# Side-chain swaps in a nanobody against a bacterial histidine triad protein

The starting design is a nanobody (VHH) modelled against a bacterial histidine triad nucleotide-binding protein, which it meets mainly through CDR3.

Target sequence: MCDCIFCKIVKGDIPSPRLYEDENFIVIRDINPLCKVHDLIITKKHIKSVNEIEKEDEKVFASLFTVAKKIAALENMSESGYRVVVNSGKDSGQAVPHFHAHVLGGEDLKGKLQGM

Starting nanobody: QVQLQESGGGLVQAGSSLRLACAATGSIDNIYLYGWYRQAPGKQRGMVAIIYSDGKIYYADSVKGRFTISRDNAKNTVYLQMNSLKPEDTATYYCHALRVDRVGLDTIYPEYWGQGTQVTVSS

Here is the predicted structure of the unmutated complex.
Amino acid sequence: MCDCIFCKIVKGDIPSPRLYEDENFIVIRDINPLCKVHDLIITKKHIKSVNEIEKEDEKVFASLFTVAKKIAALENMSESGYRVVVNSGKDSGQAVPHFHAHVLGGEDLKGKLQGM
Amino acid sequence: QVQLQESGGGLVQAGSSLRLACAATGSIDNIYLYGWYRQAPGKQRGMVAIIYSDGKIYYADSVKGRFTISRDNAKNTVYLQMNSLKPEDTATYYCHALRVDRVGLDTIYPEYWGQGTQVTVSS
Repeated sequence: MCDCIFCKIVKGDIPSPRLYEDENFIVIRDINPLCKVHDLIITKKHIKSVNEIEKEDEKVFASLFTVAKKIAALENMSESGYRVVVNSGKDSGQAVPHFHAHVLGGEDLKGKLQGM
Repeated sequence: QVQLQESGGGLVQAGSSLRLACAATGSIDNIYLYGWYRQAPGKQRGMVAIIYSDGKIYYADSVKGRFTISRDNAKNTVYLQMNSLKPEDTATYYCHALRVDRVGLDTIYPEYWGQGTQVTVSS
């Protein structure tokens, strides 16, 4: 049983509103956003990082960007644009050891979020 | 750092009430939530009640209608009012807090636990 914060959120042990959910992912808003829209696409399975993706998990990640597209539409960013960011490992700044992708937008991001 | 100290536990008869208190000190400006958890011997630690910084409250089904979580911001103290106590409420009760912090793009949630206070409910 994983004790990381995202595992607790996926299980519902720490209730968080879900913008989207399917068999492989949940999506929540970051409670400490860095820009107007800062959403997190989180795997239901505890996969620590990109480097921990196994062959059997490939089907899960095939839909990652399709989910990001749906989230961008829900957040009204399809036209204005957004970033999808996945950090892997210490030097990227990944601090939660559970795969998640950031969906960032809702404002002009050029020149912002540097060093992130 | 956050320090959490529980008080108010004890031995009581079924049907009685107890009020637990958890005093929080240290770097408490960035607390995302406080919680009460309990653990009976041989059981896993389980959520009893959570109170978020925005005031939202959640209870475990087993305590709904009997327990009330609250906070006193002036005293930096979180309470658990436990009414209509049952023998199955017997456990060590732990205060829990999550802070919010940032590492680059990630929000992180450092967590803190109190030492625990014993509640024993006799039939």

Numbering is sequential along each chain, not by antibody convention. In CDR3, D106 hydrogen-bonds to target H100, H102 and the backbone of A95 and V96, while L105 rests against target V85, H102, L104 and M116. CDR2 meets target P15, and CDR1 meets target I31.

Structures and outcomes alike are computed predictions, with nothing measured in the lab. Each candidate is built from the parent, the best design so far, and its swaps carry forward only if it improves on that parent.

## 1. Y to V at position 109

In CDR3, Y109 lies against target I5 and I31. The candidate's predicted interaction loses strength against the parent. V109 reaches only I5, and binder Y52 loses its hydrogen bond. Valine is probably too short to cover this hydrophobic patch.

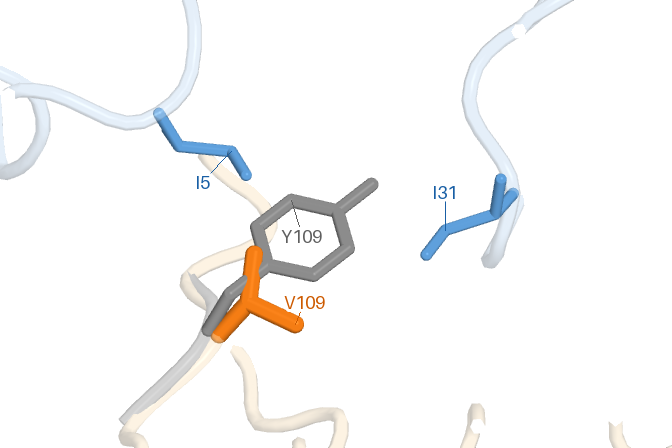
Y to V at position 109 near target I5 and I31, with the old side chain gray, the new one orange and target residues blue. Dashes in these pictures mark polar contacts in a single prediction; the text follows the consensus of the predictions, so the two can differ.

## 2. V to I at position 100

V100 in CDR3 contacts target I31 and N32. Predicted binding is judged about equivalent to the parent's. I100 touches only N32, so the extra carbon appears to add nothing useful.

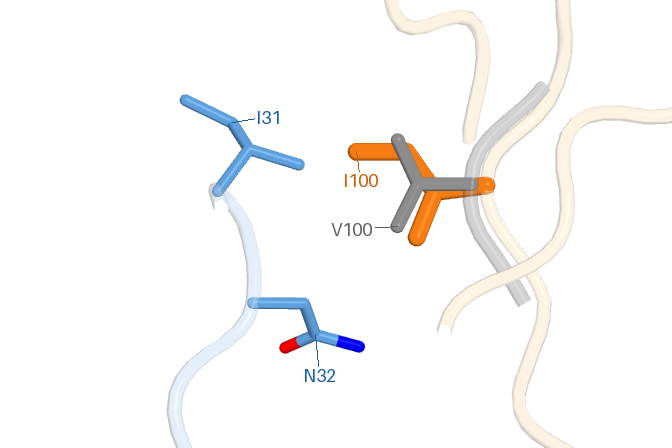
V to I at position 100, with target I31 and N32.

## 3. Y to R at position 52, D to E at position 106

Y52 in CDR2 hydrogen-bonds to the target's P15 backbone, and binder D106 to the two histidines and nearby backbone. The predicted binding verdict is neutral. The pose shifts and R52 finds no stable partner, while E106 keeps bonds to target H100, H102 and A95 and adds N87. Retaining a carboxylate plausibly preserves this polar network.

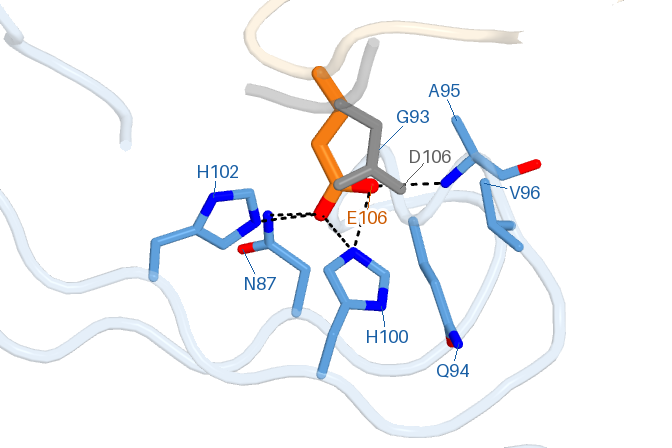
D to E at position 106, with target N87, A95, H100 and H102.

## 4. D to I at position 106

Binder D106 bonds to target A95, V96, H100 and H102. The modelled interaction loses a great deal of strength, and no reliable pose emerges. Isoleucine's side chain cannot hydrogen-bond, which likely leaves these polar groups unsatisfied.

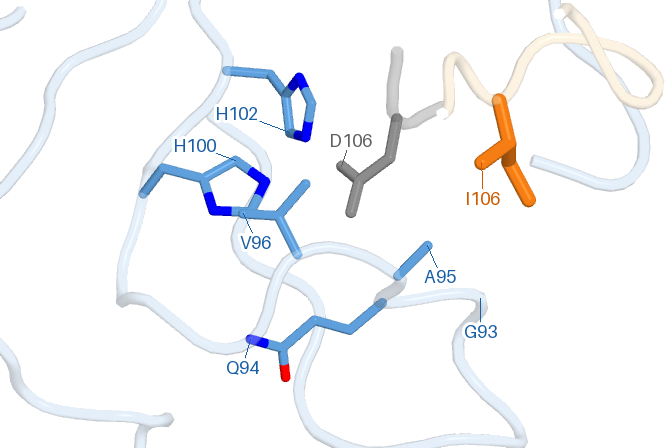
D to I at position 106, overlaid on the parent's pose, with target A95, V96, H100 and H102.

## 5. Y to W at position 52, E to T at position 111

Binder Y52 bonds to the target's P15 backbone, and E111 in CDR3 forms a salt bridge with target K8. Predicted binding is judged worse. W52 rests on P15 without bonding, and T111 only grazes K8. Either lost polar link could be responsible.

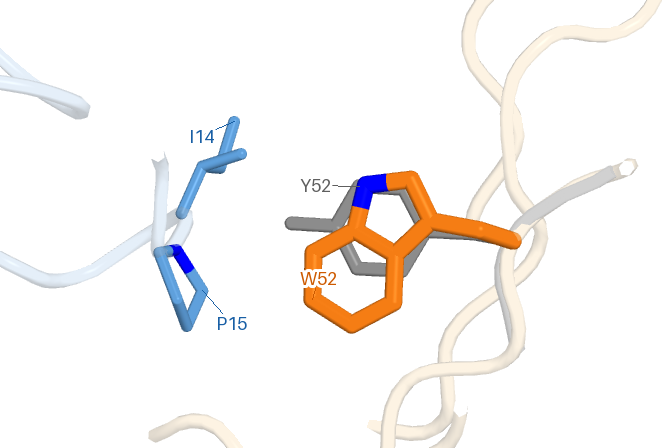
Y to W at position 52, with target I14 and P15.

## 6. Y to S at position 32

Y32 in CDR1 leans on target I31. The predicted verdict is favorable, and this candidate becomes the parent. S32 hardly reaches I31, but binder Y37 now bonds to the target's D13 backbone, and binder M47 and I50 meet target P15. Removing the ring may let the framework and CDR2 settle closer.

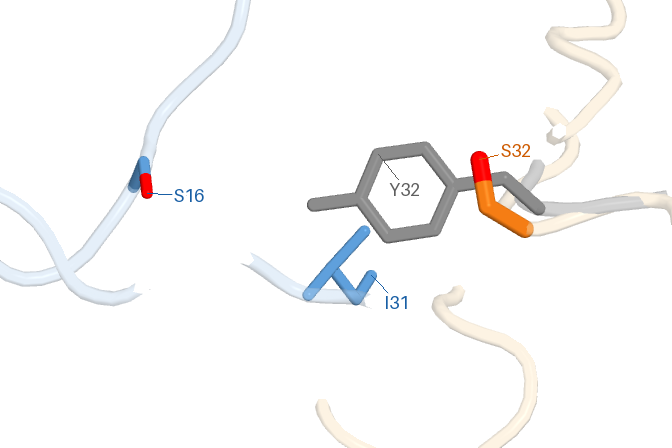
Y to S at position 32, with target S16 and I31.

## 7. L to D at position 105, D to W at position 106

Binder L105 occupies the largely hydrophobic patch around target V85, and D106 bonds to the target histidines. The predicted interaction is far weaker than the parent's, with no trustworthy pose. A charge on a nonpolar surface and a bulky ring in a polar site could each contribute.

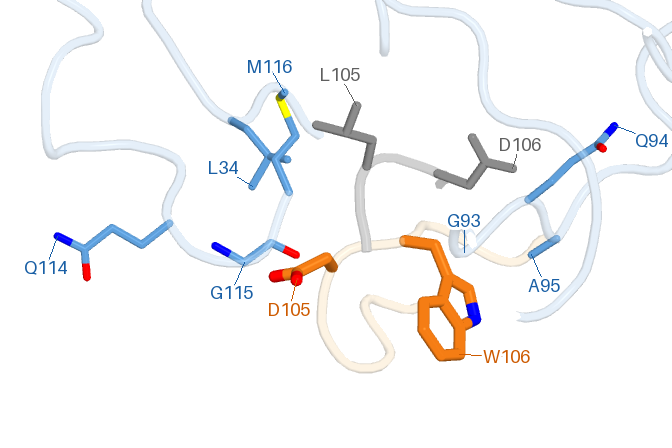
L to D at position 105 and D to W at position 106, overlaid on the parent's pose, with target L34, Q94, A95 and M116.

## 8. L to V at position 33, Y to V at position 109

L33 in CDR1 brushes target I14, while binder Y109 covers target I5 and I31. Predicted binding is judged far worse, and the pose is uncertain. V109 alone costs less in candidate 1, so V33 or the changed parent may deepen the loss.

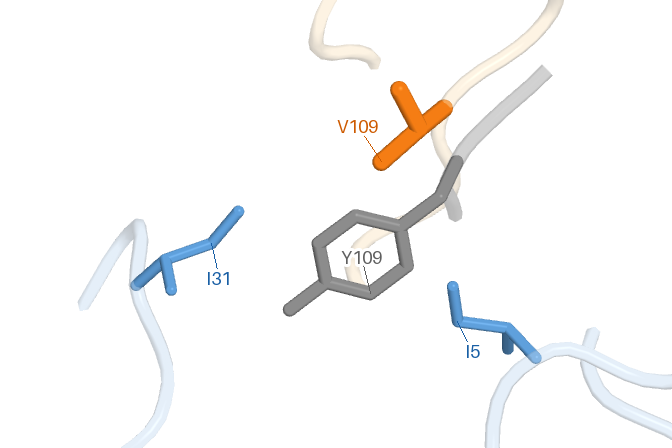
Y to V at position 109, with target I5 and I31.

## 9. Y to R at position 52

In this parent, Y52 bonds to the target's P15 backbone and also contacts target I31. The computed verdict is unfavorable. R52 merely skims target P15, S16, P17 and I31, and binder M47 leaves P15. The flexible arginine seems to find no substitute for tyrosine's contacts here.

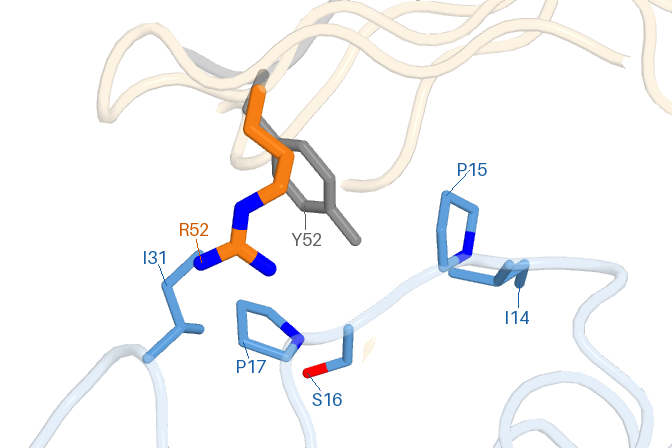
Y to R at position 52, with target P15, S16, P17 and I31.

## 10. Y to F at position 52

This swap removes just the hydroxyl of binder Y52, which contacts target P15 and I31. The predicted interaction loses strength. F52 sits against P15 but lacks the backbone bond and the I31 contact, and binder M47 again leaves P15. The hydroxyl likely helps hold this loop in place.

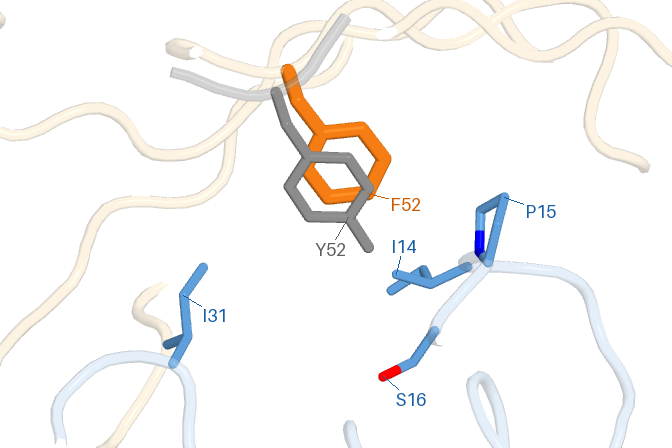
Y to F at position 52, with target P15 and I31.

## 11. T to N at position 107

T107 in CDR3 hydrogen-bonds to target D30 and rests on N32. Predicted binding is judged better, so N107 joins S32 in the parent. The amide bonds to both D30 and N32, and binder I50, R102 and Y109 gain packing. These gains apparently outweigh the loss of two bonds from binder D106 and a contact from V103.

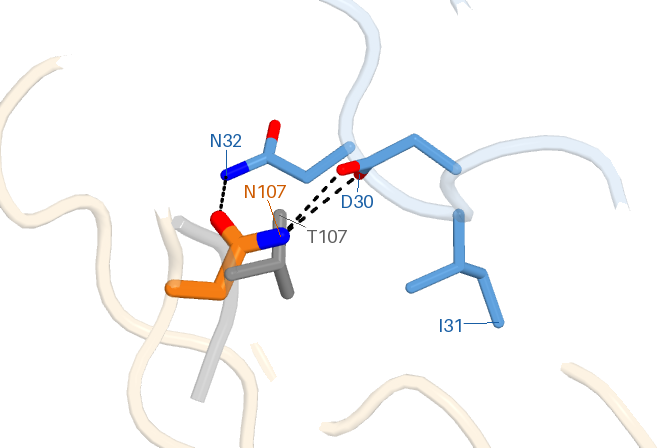
T to N at position 107, with target D30, I31 and N32.

## 12. Y to R at position 52

Binder Y52 still engages target P15 and I31 in the new parent. The predicted verdict is neutral, and tyrosine stays. R52 now hydrogen-bonds to target S16 and lies against P17. That alternative hold on the loop may explain the difference from candidate 9.

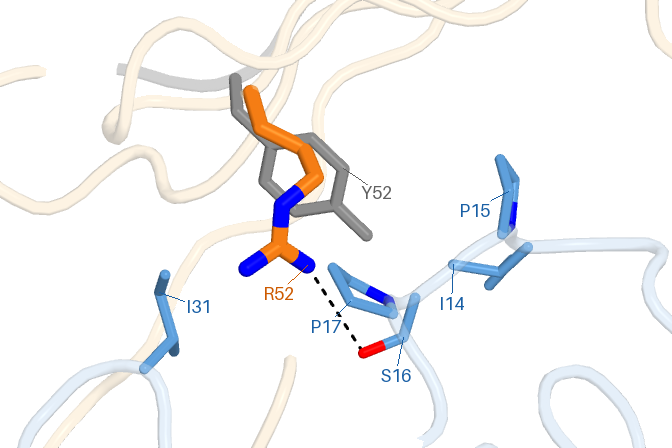
Y to R at position 52, with target P15, S16, P17 and I31.

## 13. S to E at position 32, N to S at position 107

Here binder S32 contacts target I31, and N107 bonds to target D30 and N32. The modelled interaction weakens against the parent. E32 keeps the I31 contact, whereas S107 loses both bonds. Serine's shorter reach is a plausible cause, though the two swaps are not separated.

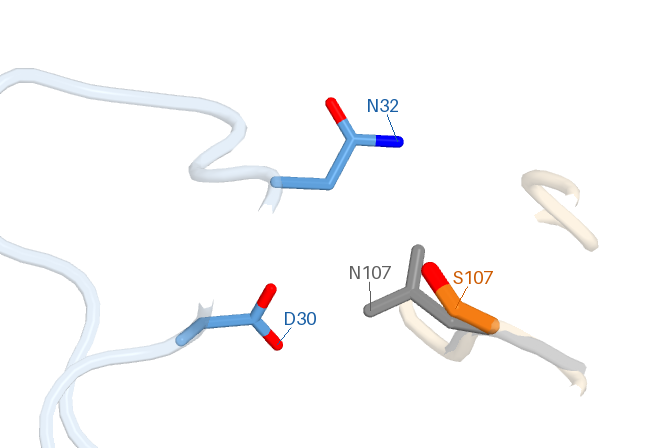
N to S at position 107, with target D30 and N32.

## 14. Y to E at position 58, D to I at position 101

Y58 in CDR2 spans target P15 and P17, while D101 in CDR3 has no lasting target contact. Predicted binding is judged worse. E58 keeps only P15, I101 remains unengaged, and binder N107 loses its bond to target N32. Prolines probably suit an aromatic partner better than a carboxylate, although I101 could also alter CDR3's shape.

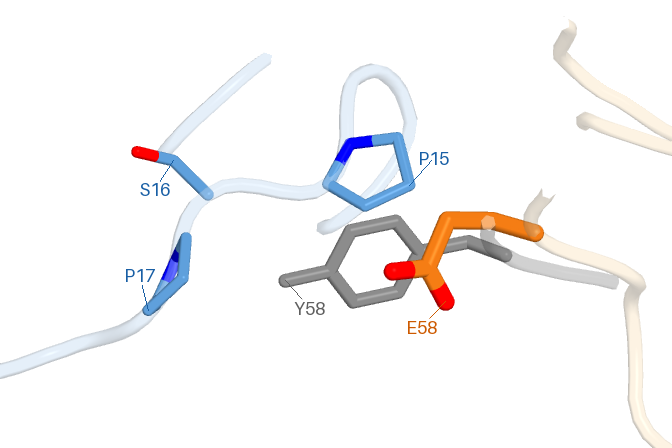
Y to E at position 58, with target P15, S16 and P17.

## 15. V to A at position 100, V to T at position 103

In CDR3, V100 contacts target I31 and N32, and V103 grazes target G93 and A95. The predicted verdict is favorable, and both swaps carry forward. The A100 backbone bonds to target N32, T103 stays peripheral, and binder D106 regains its bond to target H102. Alanine may let the backbone approach more closely, but neither swap can be credited alone.

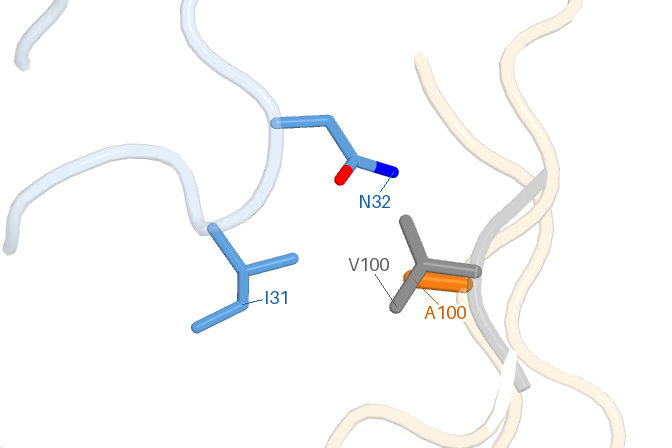
V to A at position 100, with target I31 and N32.

## 16. L to P at position 105, Y to F at position 109

Binder L105 contacts target V85, H102 and L104, and Y109 now contacts target I5 and V96. The predicted interaction roughly keeps the parent's strength, so neither swap is retained. P105 instead meets target N87, G93 and M116, while F109 keeps both partners. This suggests that the ring at 109 matters more than its hydroxyl.

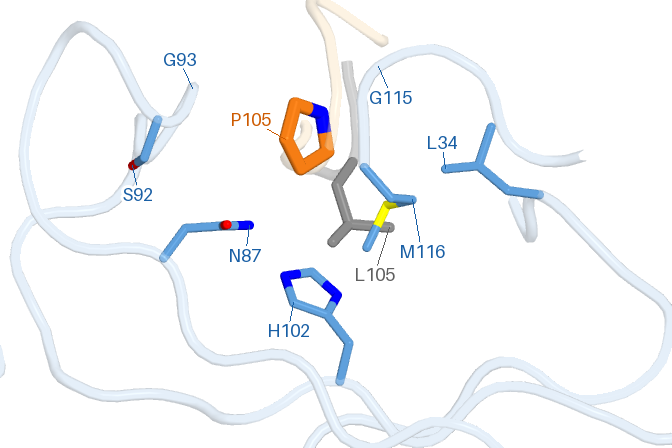
L to P at position 105, with target N87, G93, H102 and M116.

## 17. R to N at position 102, Y to L at position 109

R102 in CDR3 forms a salt bridge with target D30, bonds to the N32 backbone and lies along N32 and L34. Binder Y109 covers target I5 and V96. Predicted binding is judged far worse. N102 retains only packing against N32, and L109 only against I5. Lost charge pairing and reduced hydrophobic coverage may both contribute.

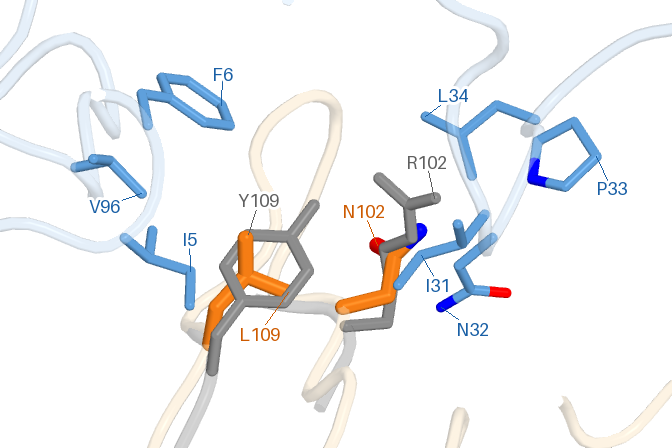
R to N at position 102 and Y to L at position 109, with target I5, N32, L34 and V96.

## The best design and what the predictions favor

Candidate 15 is the best overall, with a confidently modelled interface and far better predicted binding than the start. It carries Y to S at position 32, V to A at position 100, V to T at position 103 and T to N at position 107.

Final nanobody: QVQLQESGGGLVQAGSSLRLACAATGSIDNISLYGWYRQAPGKQRGMVAIIYSDGKIYYADSVKGRFTISRDNAKNTVYLQMNSLKPEDTATYYCHALRADRTGLDNIYPEYWGQGTQVTVSS

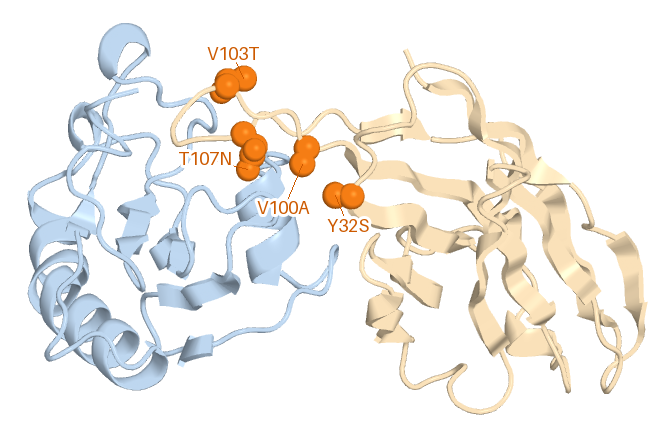
The final complex, with the target pale blue, the binder pale orange and side chains that differ from the start as orange spheres.

The predictions favor a polar core in CDR3. This means a carboxylate at binder position 106 facing target H100 and H102, and asparagine at 107 bridging target D30 and N32. Arginine at 102 also engages D30 and N32, though it is never tested alone.

Around that core, they favor an aromatic ring at binder position 109 against target I5 and a nonpolar residue at 105. Tyrosines at binder positions 52 and 58 suit the target's P15 to P17 loop, with arginine at 52 tolerated only in some settings. Glutamate at 111 supplies a partner for target K8. Small side chains are favored at binder position 32 and possibly 100, where less bulk appears to permit new contacts.

The predictions argue against hydrophobic or bulky residues at 106, valine at 109 and a ring without the hydroxyl at 52. On the weaker evidence of paired swaps, they also disfavor acidic residues at 58 or 105, leucine at 109, and shorter side chains at 102, 107 or 111.